Engineer: Which surface of the target, a bacterial nucleotidyltransferase domain-containing protein, does this minibinder cover?
Target sequence: MNKKAAVNVASRKYNPREKISRRAINSVVQRIISHYDVEKIILFGSYAYGNPMEGSDVDILVVMNHNKTNNRKQMFEISRMLAPREFPMDIIVRTPNDIQTRIPQGDWFLKDIVEKGLILFDRTR
Starting binder: MMDLSPREVARLLKELRKRGNAEKAKRYIEQVLEKGDLSQDLAIIVKLGSIDDVERYLRVYMKQ

Predicted complex (target, then binder):
């Protein structure tokens, strides 16, 4: 690696005109799994299925058990840990029990994420 | 932010009124917004999907 080039360039920051790299997304995944007991992380939305547009959020589902009063509070804890964010992202948290119960009840939104999303981390693999 | 703003809710209600029962759609959206997980899902669906997807999602959680 060329250390002289790194020293001569201002720290690279998020540029909304550039697509967010898989390396940057994987770095966030690694931070999450190093702080929490996560079963799975799934990428969905335009970064998983299509052509992300300028400024598009990275959408991820974090599948984990937790002892917060609800999934939204766990999401806020993850968001706080990631602050300051390097790029815009939408994080949703669901428990394994949510997956097991809501999809058979007809939750097509969660079903599509689980079946068509890109698995970024899976503890069983 | 993962929640729908009041402006987004108003726009969504206008679109749903064109499709039929405006009072039923309003009640469903209000019930969904009271449940944080479902509000978050709805905000994402509005961003990524179509009005048909919104109606479809509402029917899943409001058929009880």
């Amino acid at each position: 690696m060329n250390k002289k080039a790194a020293v001569n360039v201002a720290s690279r920051k998020y540029n909304p005109r550039e697509k967010i790299s898989r390396r940057a997304i994987n770095s966030v995944v690694q931070r999450i799994i190093s702080h929490y007991d996560v079963e799975k992380i799934i990428l969905f939305g335009s970064y998983a299925y299509g052509n992300p547009m300028e400024g598009s959020d990275v959408d991820i589902l974090v599948v984990m058990n937790h002892n917060k009063t609800n999934n939204r509070k766990q999401m806020f804890e993850i968001s706080r840990m990631l602050a300051p964010r390097e790029f815009p992202m939408d994080i949703i948290v669901r428990t394994p029990n949510d997956i097991q119960t809501r999809i058979p009840q007809g939750d097509w939104f969660l079903k599509d994420i689980v079946e068509k999303g890109l698995i970024l981390f899976d503890r069983t693999r | 932010m993962m929640d729908l703003s009041p402006r987004e809710v108003a726009r969504l209600l206008k679109e749903l009124r064109k499709r039929g029962n405006a009072e039923k759609a309003k009640r469903y959206i209000e019930q969904v917004l009271e449940k944080g997980d479902l509000s978050q899902d709805l905000a994402i669906i509005v961003k990524l999907g179509s009005i048909d997807d919104v109606e479809r999602y509402l029917r899943v959680y409001m058929k009880q």

Analyst: It spans the target's acidic Asp57, Asp59 and Asp90, basic Arg72, Arg94 and Arg102, and aromatic Trp108 and Phe109, mainly using its third and fourth helices. All structures and outcomes here are computed, so experiments might disagree.

Engineer: What does L48V+Y61K do?

Analyst: Predicted affinity decreases sharply, and no reliable pose emerges. Originally Leu48 rests on target Phe44, and Tyr61 hydrogen-bonds to target Asp107. Shrinking one side chain or losing the other's ring could be responsible.

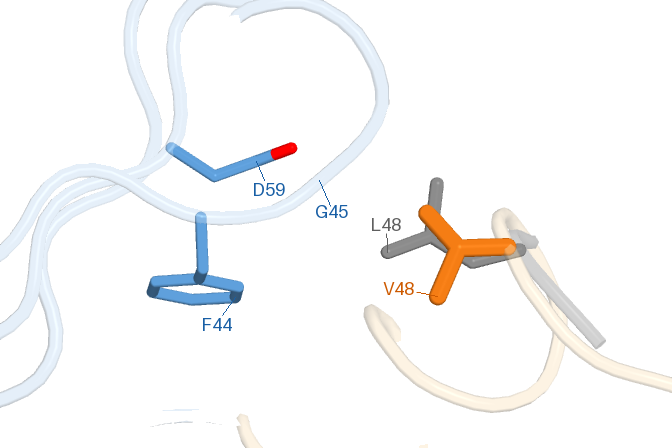
L48V beside target Phe44, Gly45 and Asp59, with the old side chain gray, the new orange and target residues blue. Here and below, any dashes link polar atoms that lie close in one sampled model; the text goes by what most predictions agree on, which may be fewer bonds.

Engineer: And D3E+K47E?

Analyst: It is predicted to bind worse, with an uncertain placement. Asp3 pairs with target Arg72 in the baseline, and Lys47 with all three aspartates of the acidic patch, which would plausibly repel glutamate.

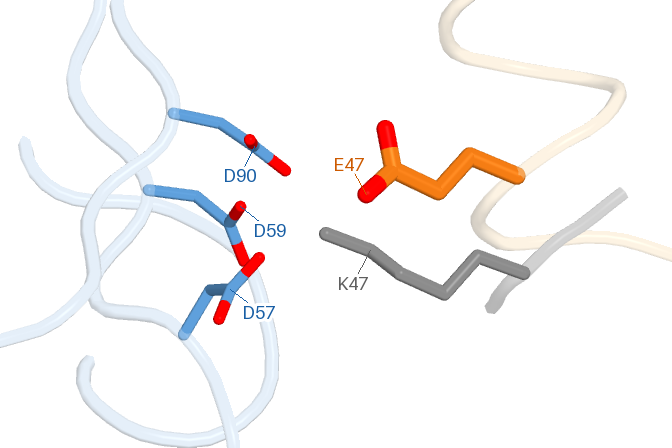
K47E with target Asp57, Asp59 and Asp90.

Engineer: How does G36P+L48K fare?

Analyst: It is expected to enhance affinity greatly and becomes the baseline. Pro36, in helix 3, packs against target Arg72, which glycine only grazed. Lys48 trades packing on target Phe44 for a salt bridge to Asp59, taking that partner over from Lys47. Positive charge likely suits this patch, though either mutation may contribute.

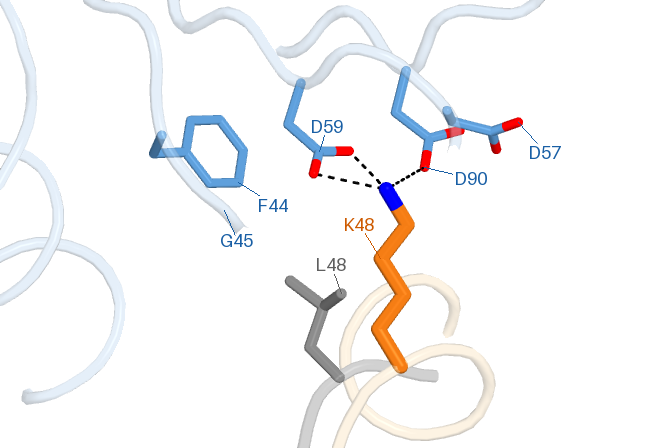
L48K with target Phe44, Gly45, Asp57, Asp59 and Asp90.

Engineer: What about D41S+K47R?

Analyst: Predicted affinity hardly moves, so the baseline stays. Ser41 replaces a salt bridge to target Arg94 with a hydrogen bond and removes a negative charge near target Asp107, perhaps an even trade. Arg47 loses the lysine's salt bridges.

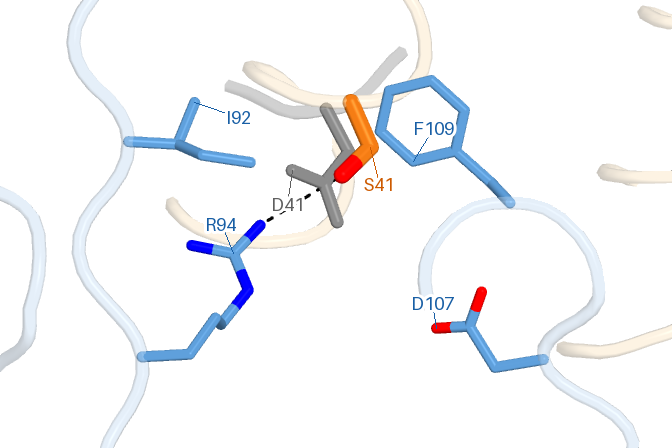
D41S with target Ile92, Arg94, Asp107 and Phe109.

Engineer: Does D37S+I45V change anything?

Analyst: The predicted effect is strongly negative, leaving no dependable pose. The baseline's Asp37 hydrogen-bonds to target Asn71 and pairs with Arg94 and Arg102, while Ile45 packs against target Trp108 and Phe109. Smaller replacements may weaken both sites.

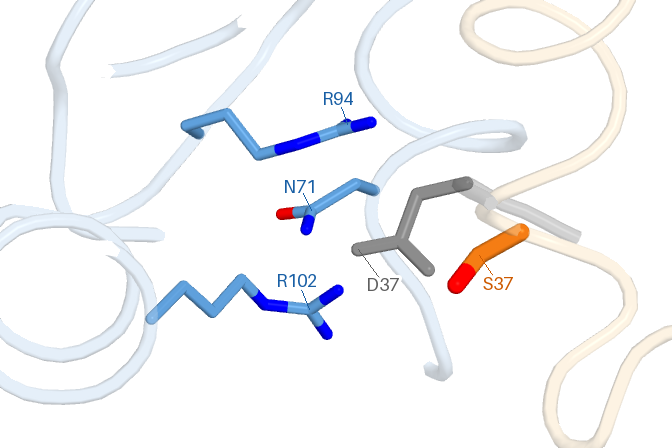
D37S with target Asn71, Arg94 and Arg102.

Engineer: And E30N+D37S?

Analyst: This candidate is heavily disfavored by the calculation. Ser37 only brushes target Asn71 and Arg94, losing the aspartate's polar network. Helix 2's Glu30 had just a marginal contact with target Arg72, which Asn30 lacks, so position 37 is the likelier cause.

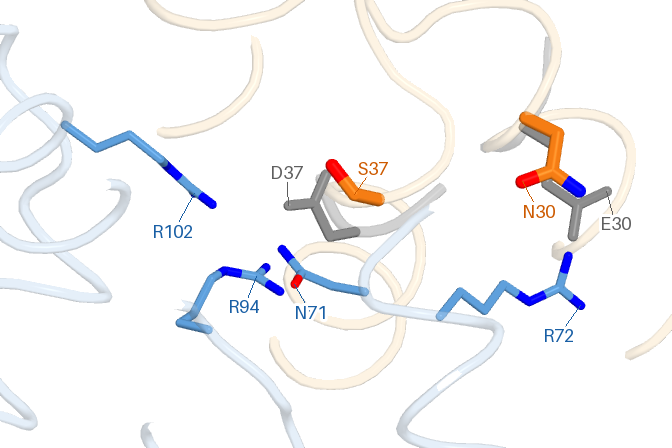
D37S and E30N with target Asn71, Arg72, Arg94 and Arg102.

Engineer: What happens with I45L+Y57L?

Analyst: Predicted affinity decreases steeply. Leu45 still meets both target aromatics, but Leu57, in helix 4, keeps Trp108 and loses Phe109. Binder Gln40 also loses its contacts with target Ile91 and Ile92. The aromatic patch may be sensitive to side-chain shape as well as hydrophobicity.

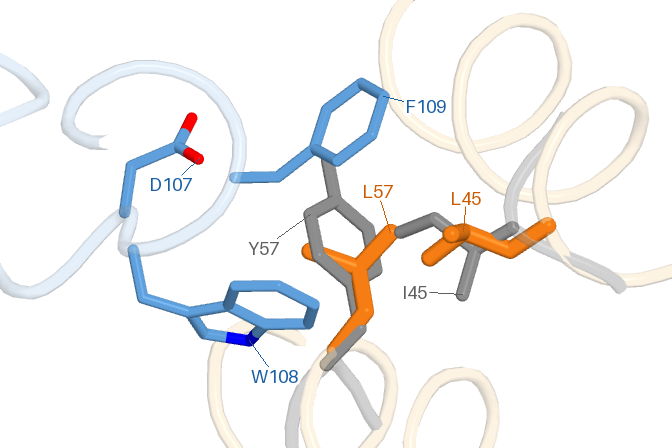
Y57L and I45L with target Asp107, Trp108 and Phe109.

Engineer: How about K47H+R56V?

Analyst: It is predicted to bind far worse. His47 gives up salt bridges to target Asp57 and Asp90, but so did Arg47 in a candidate with little predicted change. Val56 still touches target Trp108, though arginine's long side chain may cover the ring better. The contacts don't settle the cause.

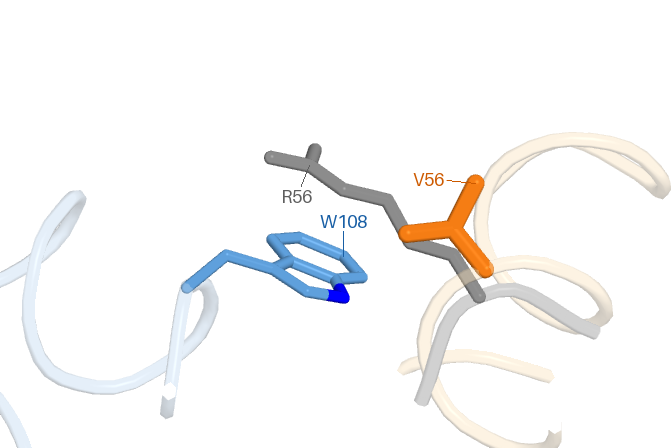
R56V with target Trp108.

Engineer: What comes of I44V+V60T?

Analyst: The predicted effect is neutral, and neither mutation is kept. Binder residue 44 shifts its packing from target Asp90 to Phe109, while Thr60 touches target Gly106 more lightly than valine did. Both positions appear to tolerate modest changes.

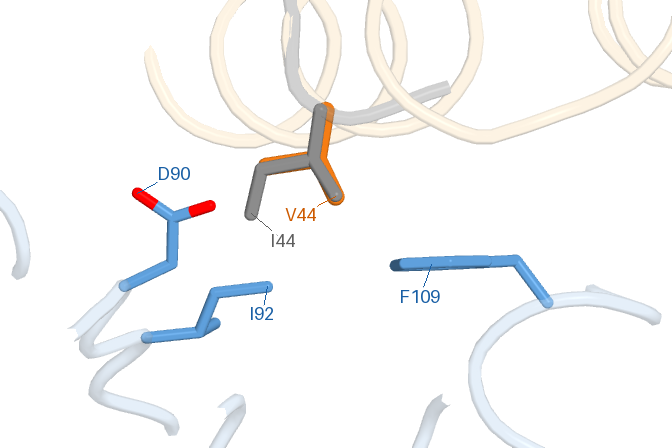
I44V with target Asp90, Ile92 and Phe109.

Engineer: And E30Q+R56W+Y57F?

Analyst: That is expected to reduce affinity substantially, and the pose is unresolved. The baseline's Arg56 and Tyr57 both lie against target Trp108. Tryptophan might crowd that site, phenylalanine lacks tyrosine's hydroxyl, and Gln30 removes a charge near target Arg72, but these effects can't be separated.

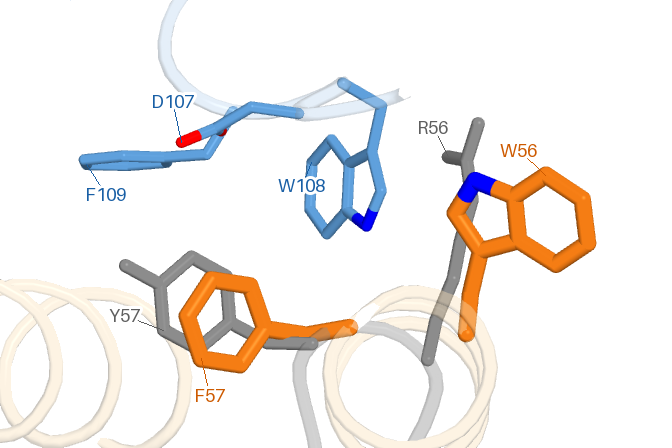
Y57F and R56W with target Asp107, Trp108 and Phe109.

Engineer: What does Q40Y+K47F+K48Y give?

Analyst: The calculation strongly disfavors it and finds no trustworthy arrangement. Rings replace both lysines facing the target's aspartates, along with Gln40, which hydrogen-bonds to the backbone of target Ile91. Lost charge pairing and added bulk are both plausible causes.

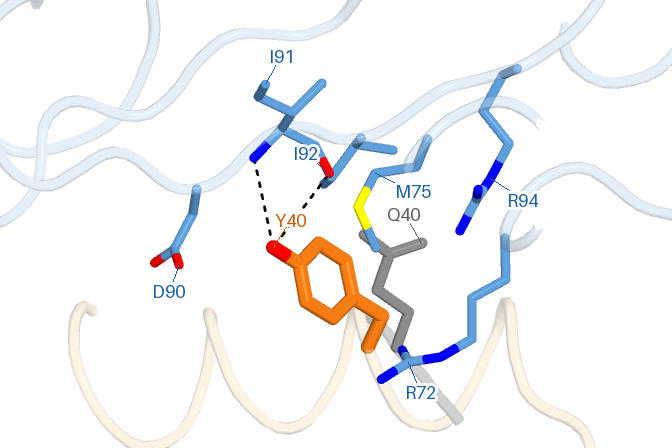
Q40Y with target Arg72, Met75, Asp90, Ile91, Ile92 and Arg94.

Engineer: How does E23L+D37N+K48L compare?

Analyst: Predicted affinity decreases markedly, with no settled pose. Glu23 has no lasting target contact to lose. Asn37 and Leu48, however, remove charges that paired with the target's arginines and Asp59, respectively, which probably matters more.

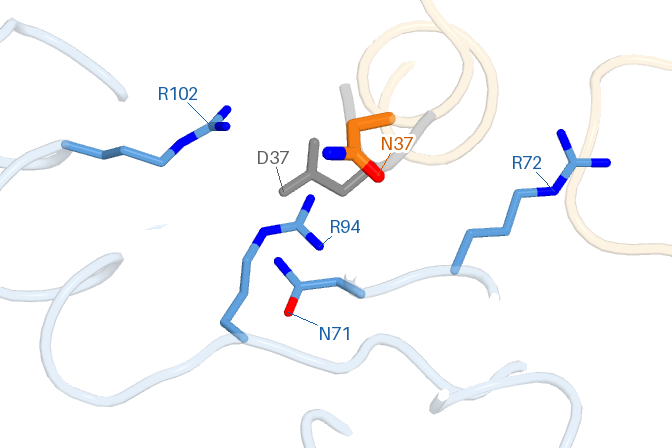
D37N with target Asn71, Arg72, Arg94 and Arg102.

Engineer: What about M2I+K35D+M62R?

Analyst: It is favored by the calculation, and all three mutations enter the baseline. None of these loop positions previously held a steady contact. Now Asp35 forms a salt bridge with target Arg102, Ile2 grazes target Arg72, and Arg62 stays clear. Reversing a charge near the target's arginines is the likeliest explanation.

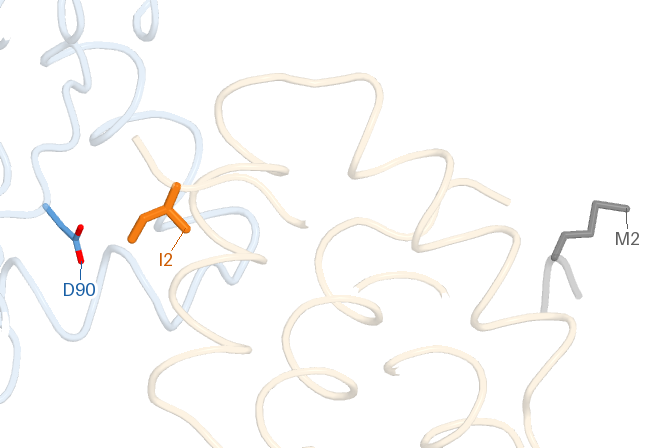
M2I with target Asp90, the old binder overlaid on the new pose.

Engineer: And L38Q+Y61F?

Analyst: The predicted effect is negative. Gln38 skims target Arg102 just as leucine did. Phe61 still packs against target Asp107 but cannot hydrogen-bond to it, suggesting that the hydroxyl matters.

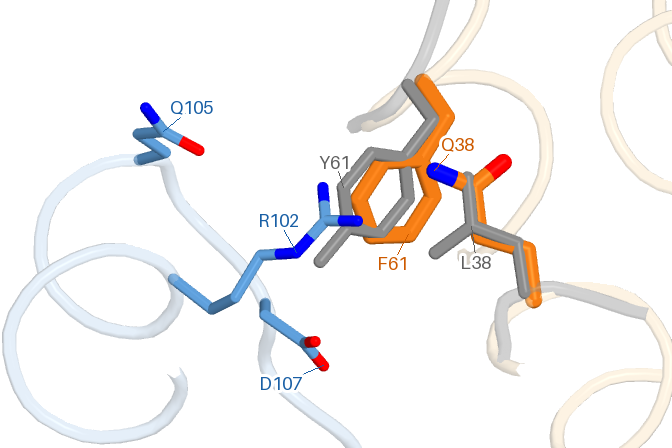
Y61F and L38Q with target Arg102, Gln105 and Asp107.

Engineer: What is the result of P36E+R62M?

Analyst: Predicted affinity increases, making this the baseline. Glu36 keeps proline's packing on target Arg72 and replaces its backbone hydrogen bond with a salt bridge, adding a hydrogen bond to target Asn70. These may outweigh the salt bridges that binder Asp3 and Asp35 lose. The restored Met62 makes no steady contact.

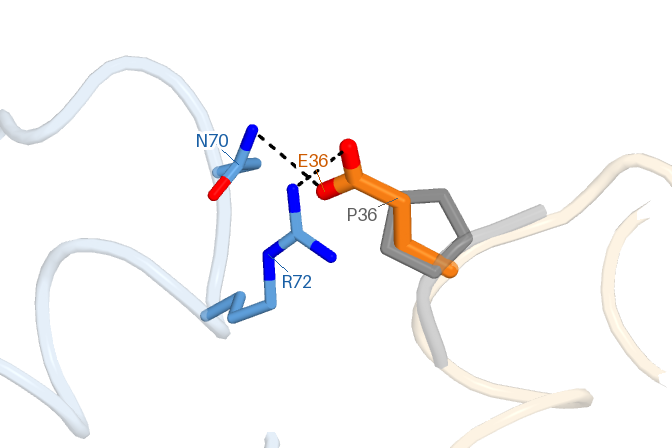
P36E with target Asn70 and Arg72.

Engineer: How does K47E+V60L do?

Analyst: It is predicted to bind about equally well, so the baseline stands. Leu60 packs more fully against target Gly106, while Glu47 swaps a salt bridge to target Asp57 for like charges near Asp57 and Asp90. Packing may offset repulsion, or Lys48, absent from the earlier K47E candidate, may cushion the reversal.

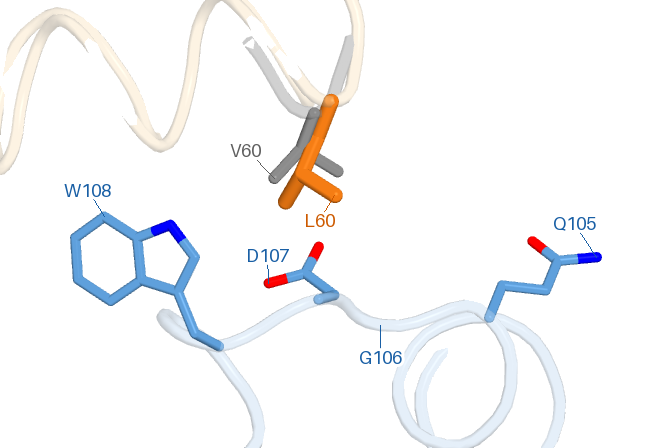
V60L with target Gln105, Gly106, Asp107 and Trp108.

Engineer: Which design comes out best?

Analyst: The one carrying M2I+K35D+G36E+L48K, which has a confidently modelled interface and is predicted to bind far better than the start.
Final binder: MIDLSPREVARLLKELRKRGNAEKAKRYIEQVLEDEDLSQDLAIIVKKGSIDDVERYLRVYMKQ

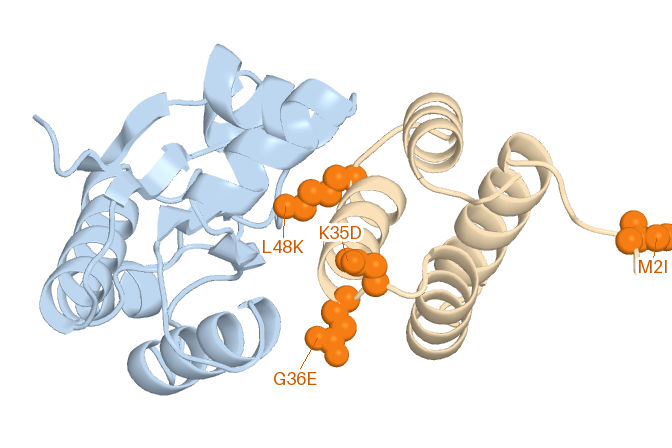
The final complex, with the target pale blue, the binder pale orange and side chains differing from the start as orange spheres.

Engineer: So what does this target want from a binder?

Analyst: The predictions favor matching each patch's chemistry, although mutations came in groups, so individual credit is inferred. Acidic binder residues at 35 to 37 suit the target's arginine-rich region, particularly Glu36 at Arg72 and Asp37 at Asn71 and Arg94. Binder Lys48 suits target Asp59 and Asp90, and Gln40 supplies a hydrogen bond to the target's backbone. Binder Ile45, Arg56 and Tyr57 cover the Trp108 and Phe109 patch, while Tyr61 offers its hydroxyl to target Asp107.

Binder positions 41, 44 and 60 look more forgiving, as does 47 with Lys48 present. The calculations argue against neutralizing position 37, placing uncharged residues at 48, removing Tyr61's hydroxyl, or reshaping the side chains around target Trp108.